# Substitutions in a helical minibinder against a DUF4304 domain

A phenylalanine projects from a short helix of the target, a DUF4304 domain-containing protein from Chitinophagaceae, into the site occupied by a 64-residue, three-helix minibinder. Structures and binding effects here are computed, so they are plausible estimates rather than measurements.

Target sequence: MGLSIHYSGYILKKEMLDSLIEEVSDVAKTLGWTTHSFNDKNIKGVSFAPEKSEPVFLTFNPEGRMLSPFNIMCKDIYDNVQLDKDLLFTASTKTQFAGMEAHIAIIDFLKHLSKKYLKEFTLSDEGYYWETGDKKILMKQFSRYEVAMDIFSEAITDLSAVPGETVASLSERLERLLREKFGGGENGKSSY

Starting binder: MDEFFKEFLKRYYEAAEEVLKLAEIFTDPEEVDEFLDKPAELLRKYGSRRQELYFLYPLRKARQ

The predicted pose of the binder on its target:
């Protein structure tokens, strides 16, 4: 849980994929961002990551539809959780720890790339910068999303199992502890 | 690919390890399985479906 972007789309034409990879790699090299190339039978493309950002996945299945390599590698887990098809084909990137400047750079780059290489591209920006271009709104959203995974990890670490305790008892204690640490609120949550 | 996901999911691998430590009080495999569903369910409830799935991946790998 941290401020993220969620995106989906298609490569405009399959033959443009090599050009997309080359441009992303060139821009990332200039900016000092890391990249990873994907080239196997089920997924092809590139990811890029500013420092402290999760990778942005510009990766596509053989039909030209965008999806993250994680969704392919973990399909059986997704099937067991009864994942919505839209979530299966939605890639996500957490920018919380990379900061506002990296988030802006990612959005500006994705606006350019989507116009040049993609079709049916949609992006849901939890910082609302994709939608508004407003840095003040983005700054406010960064302050809202700050610590959710830290809260979950803290609760697990703070909990001590009691010998002989039942599954129900331990589960109830964990849920109570989480409810207290989250304050019962759902602000800053994402359906992704 | 596994090393890429290990770095990507580092926080979730750490949480899965801690949850497995809590489960050590249960010696019956059925009780272990029953308990391990709950942290994932709670992460979905207070977090997101994406975070639930990111947690389930390392949890499953650690049990193999």
């Amino acid at each position: 849980m941290g401020l993220s972007i969620h995106y989906s789309g298609y490569i405009l034409k399959k033959e443009m994929l090599d050009s997309l990879i080359e441009e992303v790699s060139d821009v990332a090299k200039t900016l000092g961002w890391t990249t990873h190339s994907f080239n196997d039978k089920n997924i092809k493309g590139v990811s890029f990551a500013p420092e402290k950002s999760e990778p942005v996945f510009l990766t596509f299945n053989p039909e030209g539809r965008m999806l993250s390599p994680f969704n392919i590698m973990c399909k059986d887990i997704y099937d067991n959780v009864q994942l919505d098809k839209d979530l299966l084909f939605t890639a996500s990137t957490k920018t919380q720890f990379a900061g506002m400047e990296a988030h802006i750079a990612i959005i500006d780059f994705l606006k350019h790339l989507s116009k040049k290489y993609l079709k049916e591209f949609t992006l849901s920006d939890e910082g609302y910068y994709w939608e508004t271009g407003d840095k003040k709104i983005l700054m406010k959203q960064f302050s809202r999303y700050e610590v959710a995974m830290d809260i979950f990890s803290e609760a697990i670490t703070d909990l001590s199992a009691v010998p002989g305790e039942t599954v129900a008892s331990l589960s109830e204690r964990l849920e109570r502890l989480l409810r207290e640490k989250f304050g019962g609120g759902e602000n800053g949550k994402s359906s992704y | 690919m596994d090393e890429f996901f290990k770095e990507f999911l580092k926080r979730y691998y750490e949480a899965a390890e801690e949850v497995l430590k809590l489960a050590e009080i249960f010696t019956d495999p059925e009780e272990v399985d029953e308990f391990l569903d709950k942290p994932a369910e709670l992460l979905r409830k207070y977090g997101s479906r994406r975070q639930e799935l990111y947690f389930l991946y390392p949890l499953r790998k650690a049990r193999q």

That phenylalanine, target Phe70, meets the binder's first and third helices, while the second lies along the target's Val167 to Phe182. Each step makes substitutions in the incumbent, the best binder so far, and is compared with it.

## Step 1: serine 48 to leucine, leucine 53 to phenylalanine

The pair is strongly disfavored by the calculation, which finds no reliable binding arrangement. Binder Ser48 had only grazed target Tyr192, while Leu53 lay against target Tyr78 and Leu83. Both replacements are bulkier, so crowding is possible at either site.

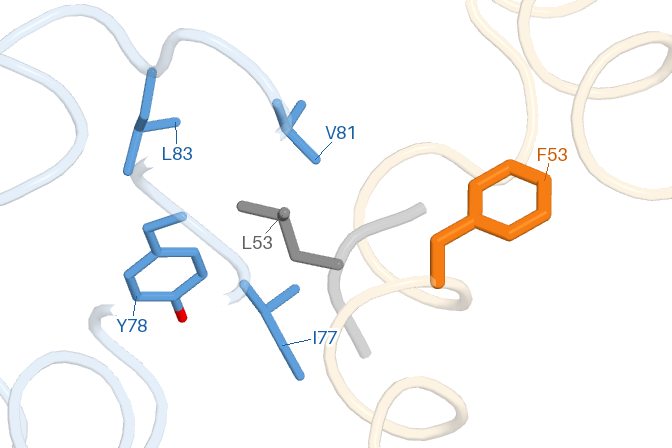
Leucine 53 to phenylalanine, laid onto the earlier pose near Ile77, Tyr78 and Leu83, with the old side chain gray, the new orange and target residues blue. Throughout, dashed lines are the polar contacts of just the one model drawn; the description keeps to bonds found in a majority of the models.

## Step 2: arginine 60 to lysine

This variant is predicted to bind more tightly and becomes the incumbent. Lysine keeps the positive charge, the salt bridge to target Asp76 and the packing against target Ile77. Some distant contacts shift, but none clearly explains the gain.

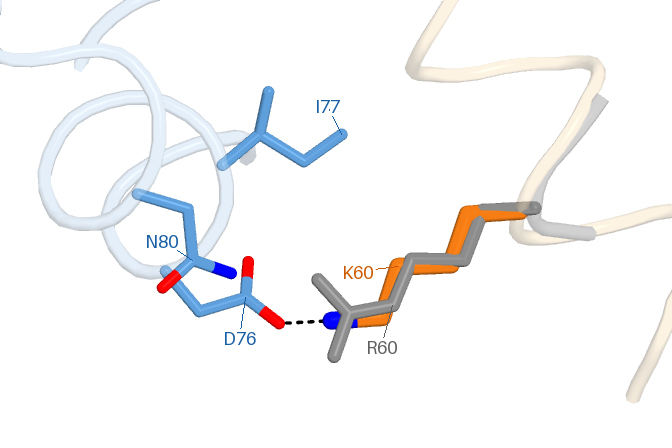
Arginine 60 to lysine, with target Asp76, Ile77 and Asn80.

## Step 3: leucine 53 to isoleucine

Predicted binding is essentially unchanged, so leucine stays. Isoleucine retains target Tyr78 and Leu83, gives up Leu87, and reaches Cys74 and Ile77. This hydrophobic patch apparently accepts either branching pattern.

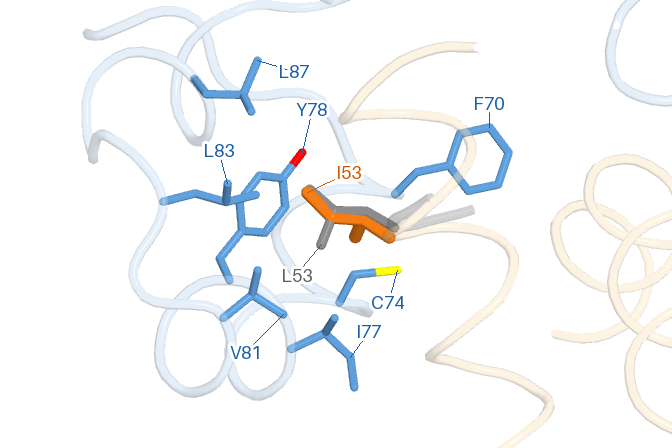
Leucine 53 to isoleucine, with target Cys74, Ile77, Tyr78, Leu83 and Leu87.

## Step 4: phenylalanine 4 to tyrosine, proline 39 to alanine, tyrosine 46 to phenylalanine, leucine 53 to isoleucine

The predicted effect is positive, and all four substitutions are carried forward. Binder Tyr4 keeps target His36 and trades Pro55 and Phe57 for Phe38. Phe46 keeps target Leu178 and Phe182 and adds Arg179, while Ile53 settles against target Cys74, Ile77 and Tyr78. Ala39 has less contact than proline with target Phe152 and Leu174, but may suit the helix better. Elsewhere, binder Arg50 gains hydrogen bonds to target Asn71 and Tyr78. Ile53 was neutral alone, and the credit cannot be assigned.

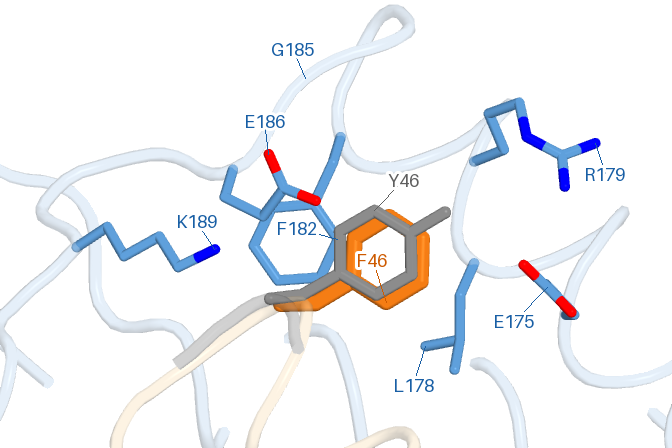
Tyrosine 46 to phenylalanine, with target Leu178, Arg179 and Phe182.

## Step 5: phenylalanine 35 to tyrosine, leucine 56 to glutamine

Much weaker binding is predicted, with no dependable model of the complex. Binder Phe35 had rested on target Leu170, and Leu56 on target Ile77. Each substitution brings a polar group to a hydrophobic contact, a plausible cost in either place.

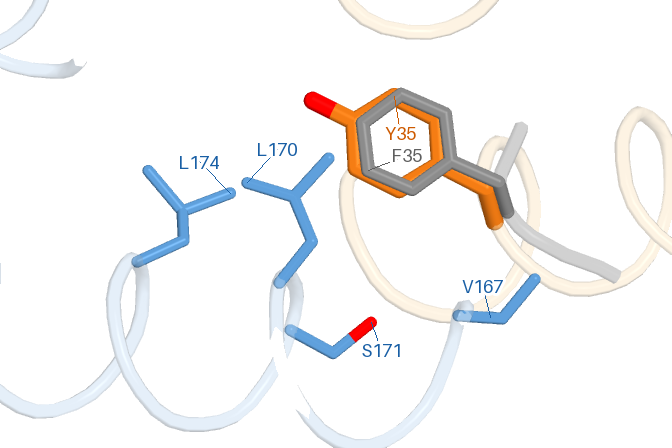
Phenylalanine 35 to tyrosine, with target Val167, Leu170 and Leu174.

## Step 6: leucine 22 to isoleucine, serine 48 to alanine, tyrosine 57 to serine, lysine 60 to serine

The calculation heavily disfavors this set and cannot place the binder reliably. Binder Leu22 had touched target Ile156 and Leu159. The other substitutions remove a hydroxyl bonded to the backbone of target Tyr192, a ring covering target Met73 and Cys74, and a charge paired with target Asp76. Any of these losses could matter.

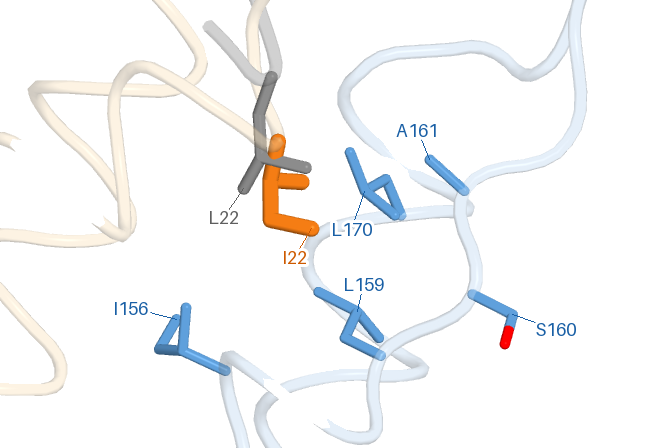
Leucine 22 to isoleucine, with target Ile156, Leu159 and Ala161.

## Step 7: leucine 22 to isoleucine, glutamate 31 to aspartate, lysine 38 to arginine, tyrosine 54 to lysine

The predicted effect is sharply negative, and the binder's position is uncertain. Three substitutions are conservative, at contacts with target Ile156 and Leu159, Val167, and Ser171, respectively. The fourth replaces a ring lying against target Phe70 with a charged chain, the likeliest chemical mismatch, though this step does not isolate it.

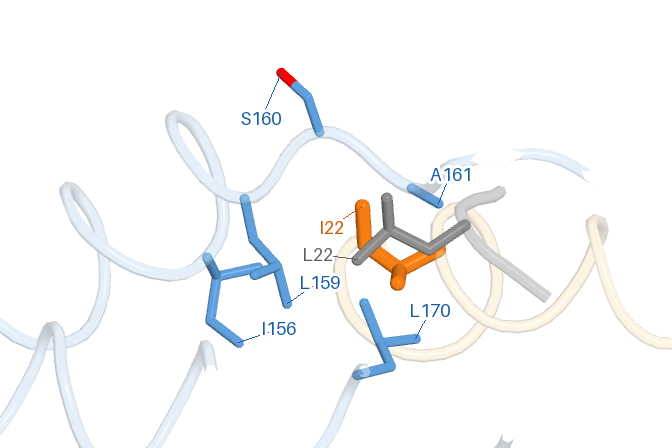
Leucine 22 to isoleucine, with target Ile156, Leu159 and Leu170.

## Step 8: leucine 42 to tyrosine, arginine 49 to leucine

This variant is expected to bind far more weakly and yields no trustworthy arrangement. Binder Leu42 had fitted among target Leu174, Glu175 and Leu178, where tyrosine may be too large. Arg49 had touched target Leu87 and hydrogen-bonded to the backbone of target Val81, a bond that leucine's side chain cannot make.

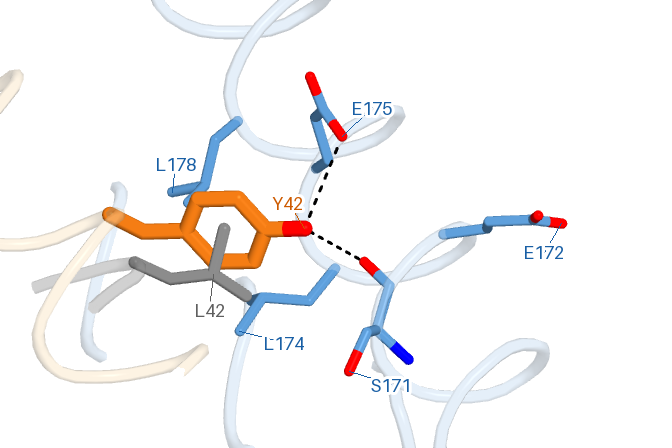
Leucine 42 to tyrosine, with target Leu174, Glu175 and Leu178.

## Step 9: phenylalanine 8 to glutamine, glutamate 31 to histidine

The pair is strongly disfavored by the calculation. Binder Gln8 still touches target Phe70 but loses Glu54 and Pro55, whereas His31 preserves the contact with target Val167. Binder Ser48 and Arg50 also lose hydrogen bonds. Reduced cover around target Pro55 may contribute, although the histidine cannot be excluded.

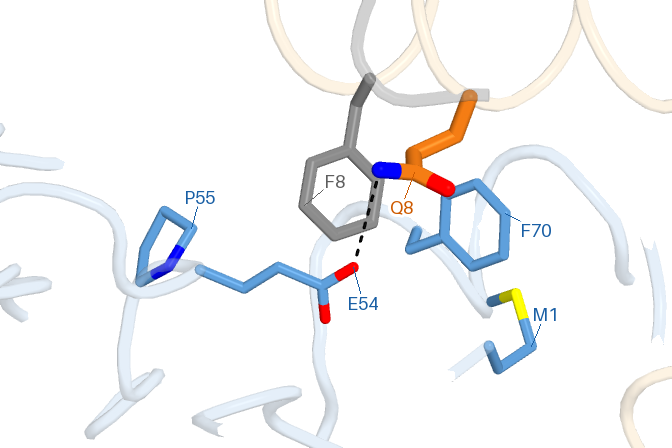
Phenylalanine 8 to glutamine, with target Glu54, Pro55 and Phe70.

## Step 10: leucine 42 to histidine, isoleucine 53 to phenylalanine

Weaker binding is predicted, and the incumbent stands. Binder His42 keeps leucine's partners and adds hydrogen bonding to target Ser171. Phe53 trades target Ile77 for Leu83, and binder Lys60 loses its salt bridge. The new hydrogen bonding may not repay the cost of a polar ring among leucines, or Phe53 may disturb the third helix.

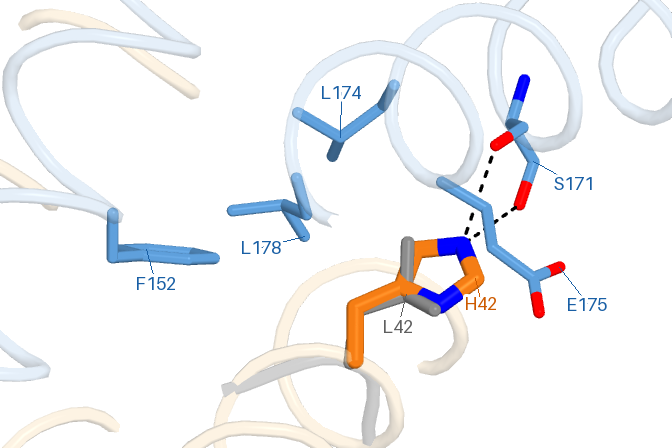
Leucine 42 to histidine, with target Ser171, Leu174 and Leu178.

## Step 11: phenylalanine 8 to alanine, leucine 9 to phenylalanine

The calculation favors this pair, which becomes the incumbent. Binder Ala8 retains only target Pro55, but Phe9 reaches target Glu54, Phe57 and Phe70, where leucine had no consistent contact. The ring has effectively moved one position along the helix. It probably fits this aromatic surface better there, and such compensation was absent when glutamine replaced Phe8.

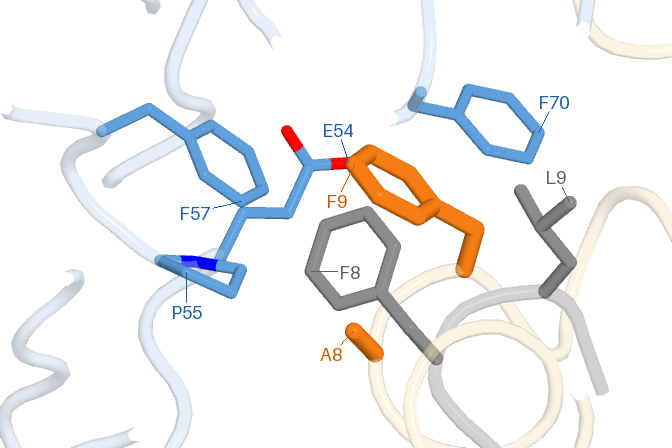
Phenylalanine 8 to alanine and leucine 9 to phenylalanine, with target Glu54, Pro55, Phe57 and Phe70.

## Step 12: lysine 38 to arginine, tyrosine 54 to leucine

The predicted effect is large and negative. Binder Arg38 touches target Ser171 just as lysine did. Leu54 keeps target Phe70 but loses Cys74 and the hydrogen bond to Asn71, and binder Phe9 also parts from Phe70. The contacts cast suspicion on position 54.

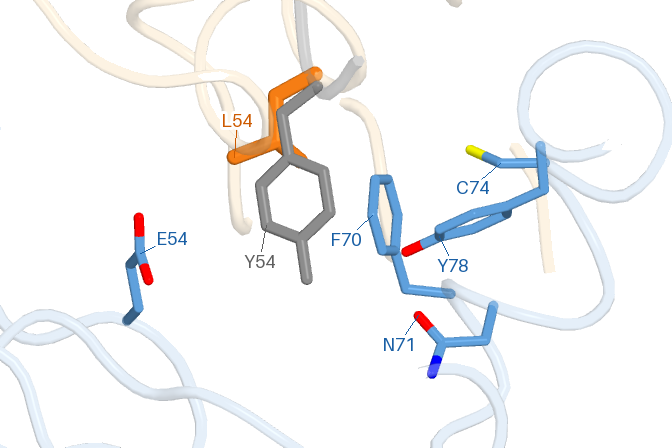
Tyrosine 54 to leucine, with target Phe70, Asn71 and Cys74.

## Step 13: phenylalanine 9 to methionine, phenylalanine 26 to tyrosine, alanine 39 to glycine, glutamine 51 to lysine

Far weaker binding is expected, and no convincing complex emerges. Met9 removes the ring beside target Phe57 and Phe70, and Tyr26 adds a hydroxyl near target Thr166, Val167 and Leu170. Gly39 may loosen its helix, while Lys51 brings charge to a contact with target Met1. Their effects cannot be separated.

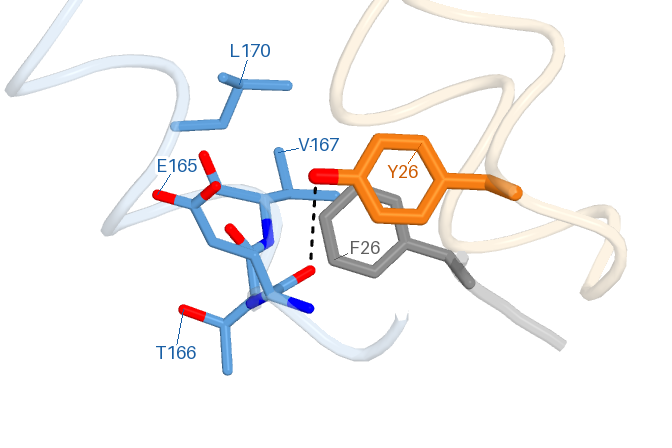
Phenylalanine 26 to tyrosine, with target Thr166, Val167 and Leu170.

## Step 14: phenylalanine 26 to leucine, alanine 39 to leucine

This variant is predicted to bind more weakly and is set aside. Binder Leu26 loses target Thr166 and Val167 and only brushes Leu170. Leu39 meets target Phe152 and Leu174 more fully, but binder Val19 and Phe55 lose Phe152. The smaller residue may leave a gap, or the larger may displace its neighbors.

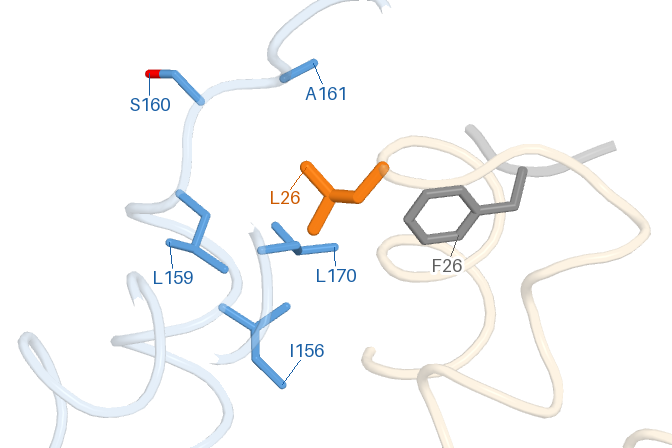
Phenylalanine 26 to leucine, with the old binder laid onto the new pose near target Leu159, Ala161 and Leu170.

## Step 15: tyrosine 54 to leucine

Alone, this substitution is strongly disfavored by the calculation. Binder Leu54 again keeps target Phe70 while losing Cys74 and the hydrogen bond to Asn71. A large predicted loss therefore does not require Arg38. Hydrophobicity alone seems insufficient, though the roles of tyrosine's ring and hydroxyl remain unseparated.

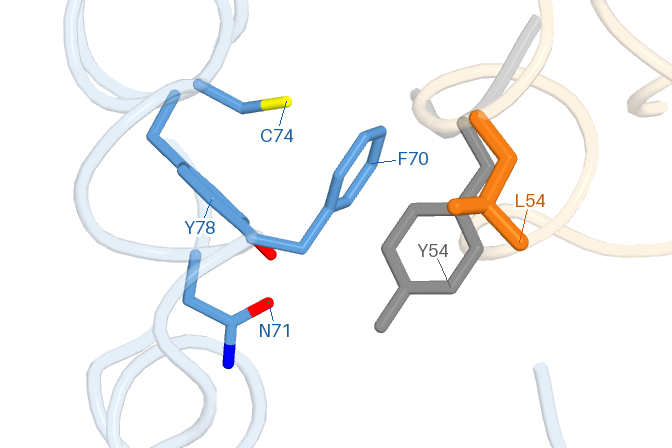
Tyrosine 54 to leucine, with target Phe70, Asn71, Cys74 and Tyr78.

## The resulting design

The best design comes from step 11 and carries Tyr4, Ala8, Phe9, Ala39, Phe46, Ile53 and Lys60. It is predicted to bind much more tightly than the starting binder, with a confidently modelled interface.

Final binder: MDEYFKEAFKRYYEAAEEVLKLAEIFTDPEEVDEFLDKAAELLRKFGSRRQEIYFLYPLKKARQ

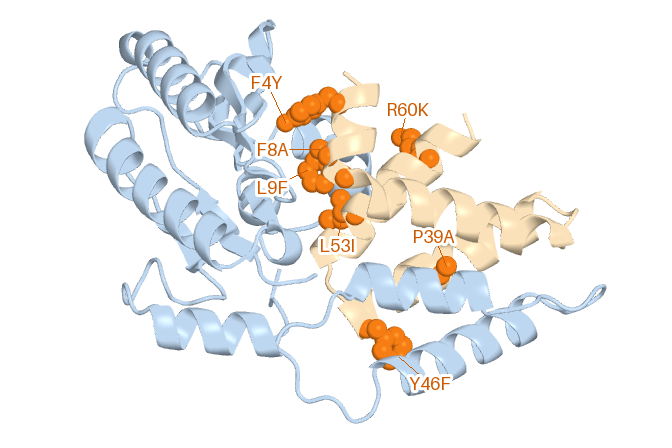
The final complex, with the target pale blue, the binder pale orange and side chains that differ from the start as orange spheres.

## What the target wants from a binder

The predictions favor aromatic cover around target Phe70, supplied by binder Phe5, Phe9, Tyr13, Tyr54 and Tyr57. The firmest evidence concerns Tyr54, which combines packing with a hydrogen bond to target Asn71. A ring at binder position 9 is favored together with alanine at 8, and position 53 accepts leucine or isoleucine against target Tyr78.

Along the target's Phe152 to Phe182, the favored design presents hydrophobic side chains: Val19, Leu22, Phe26, Phe35, Leu42 and Phe46, with a small alanine at 39. Binder Arg11 and Lys45 pair with target Asp150 and Glu175, and Ser48 and Arg50 supply hydrogen bonds. Lysine is favored over arginine at 60, although its salt bridge is absent from the final model.

The calculations argue most directly against leucine at binder position 54. More tentatively, because the substitutions came in groups, they discourage polar groups at hydrophobic contacts, larger rings at 42 or 53, and removing an aromatic side chain without a neighbor to take its place.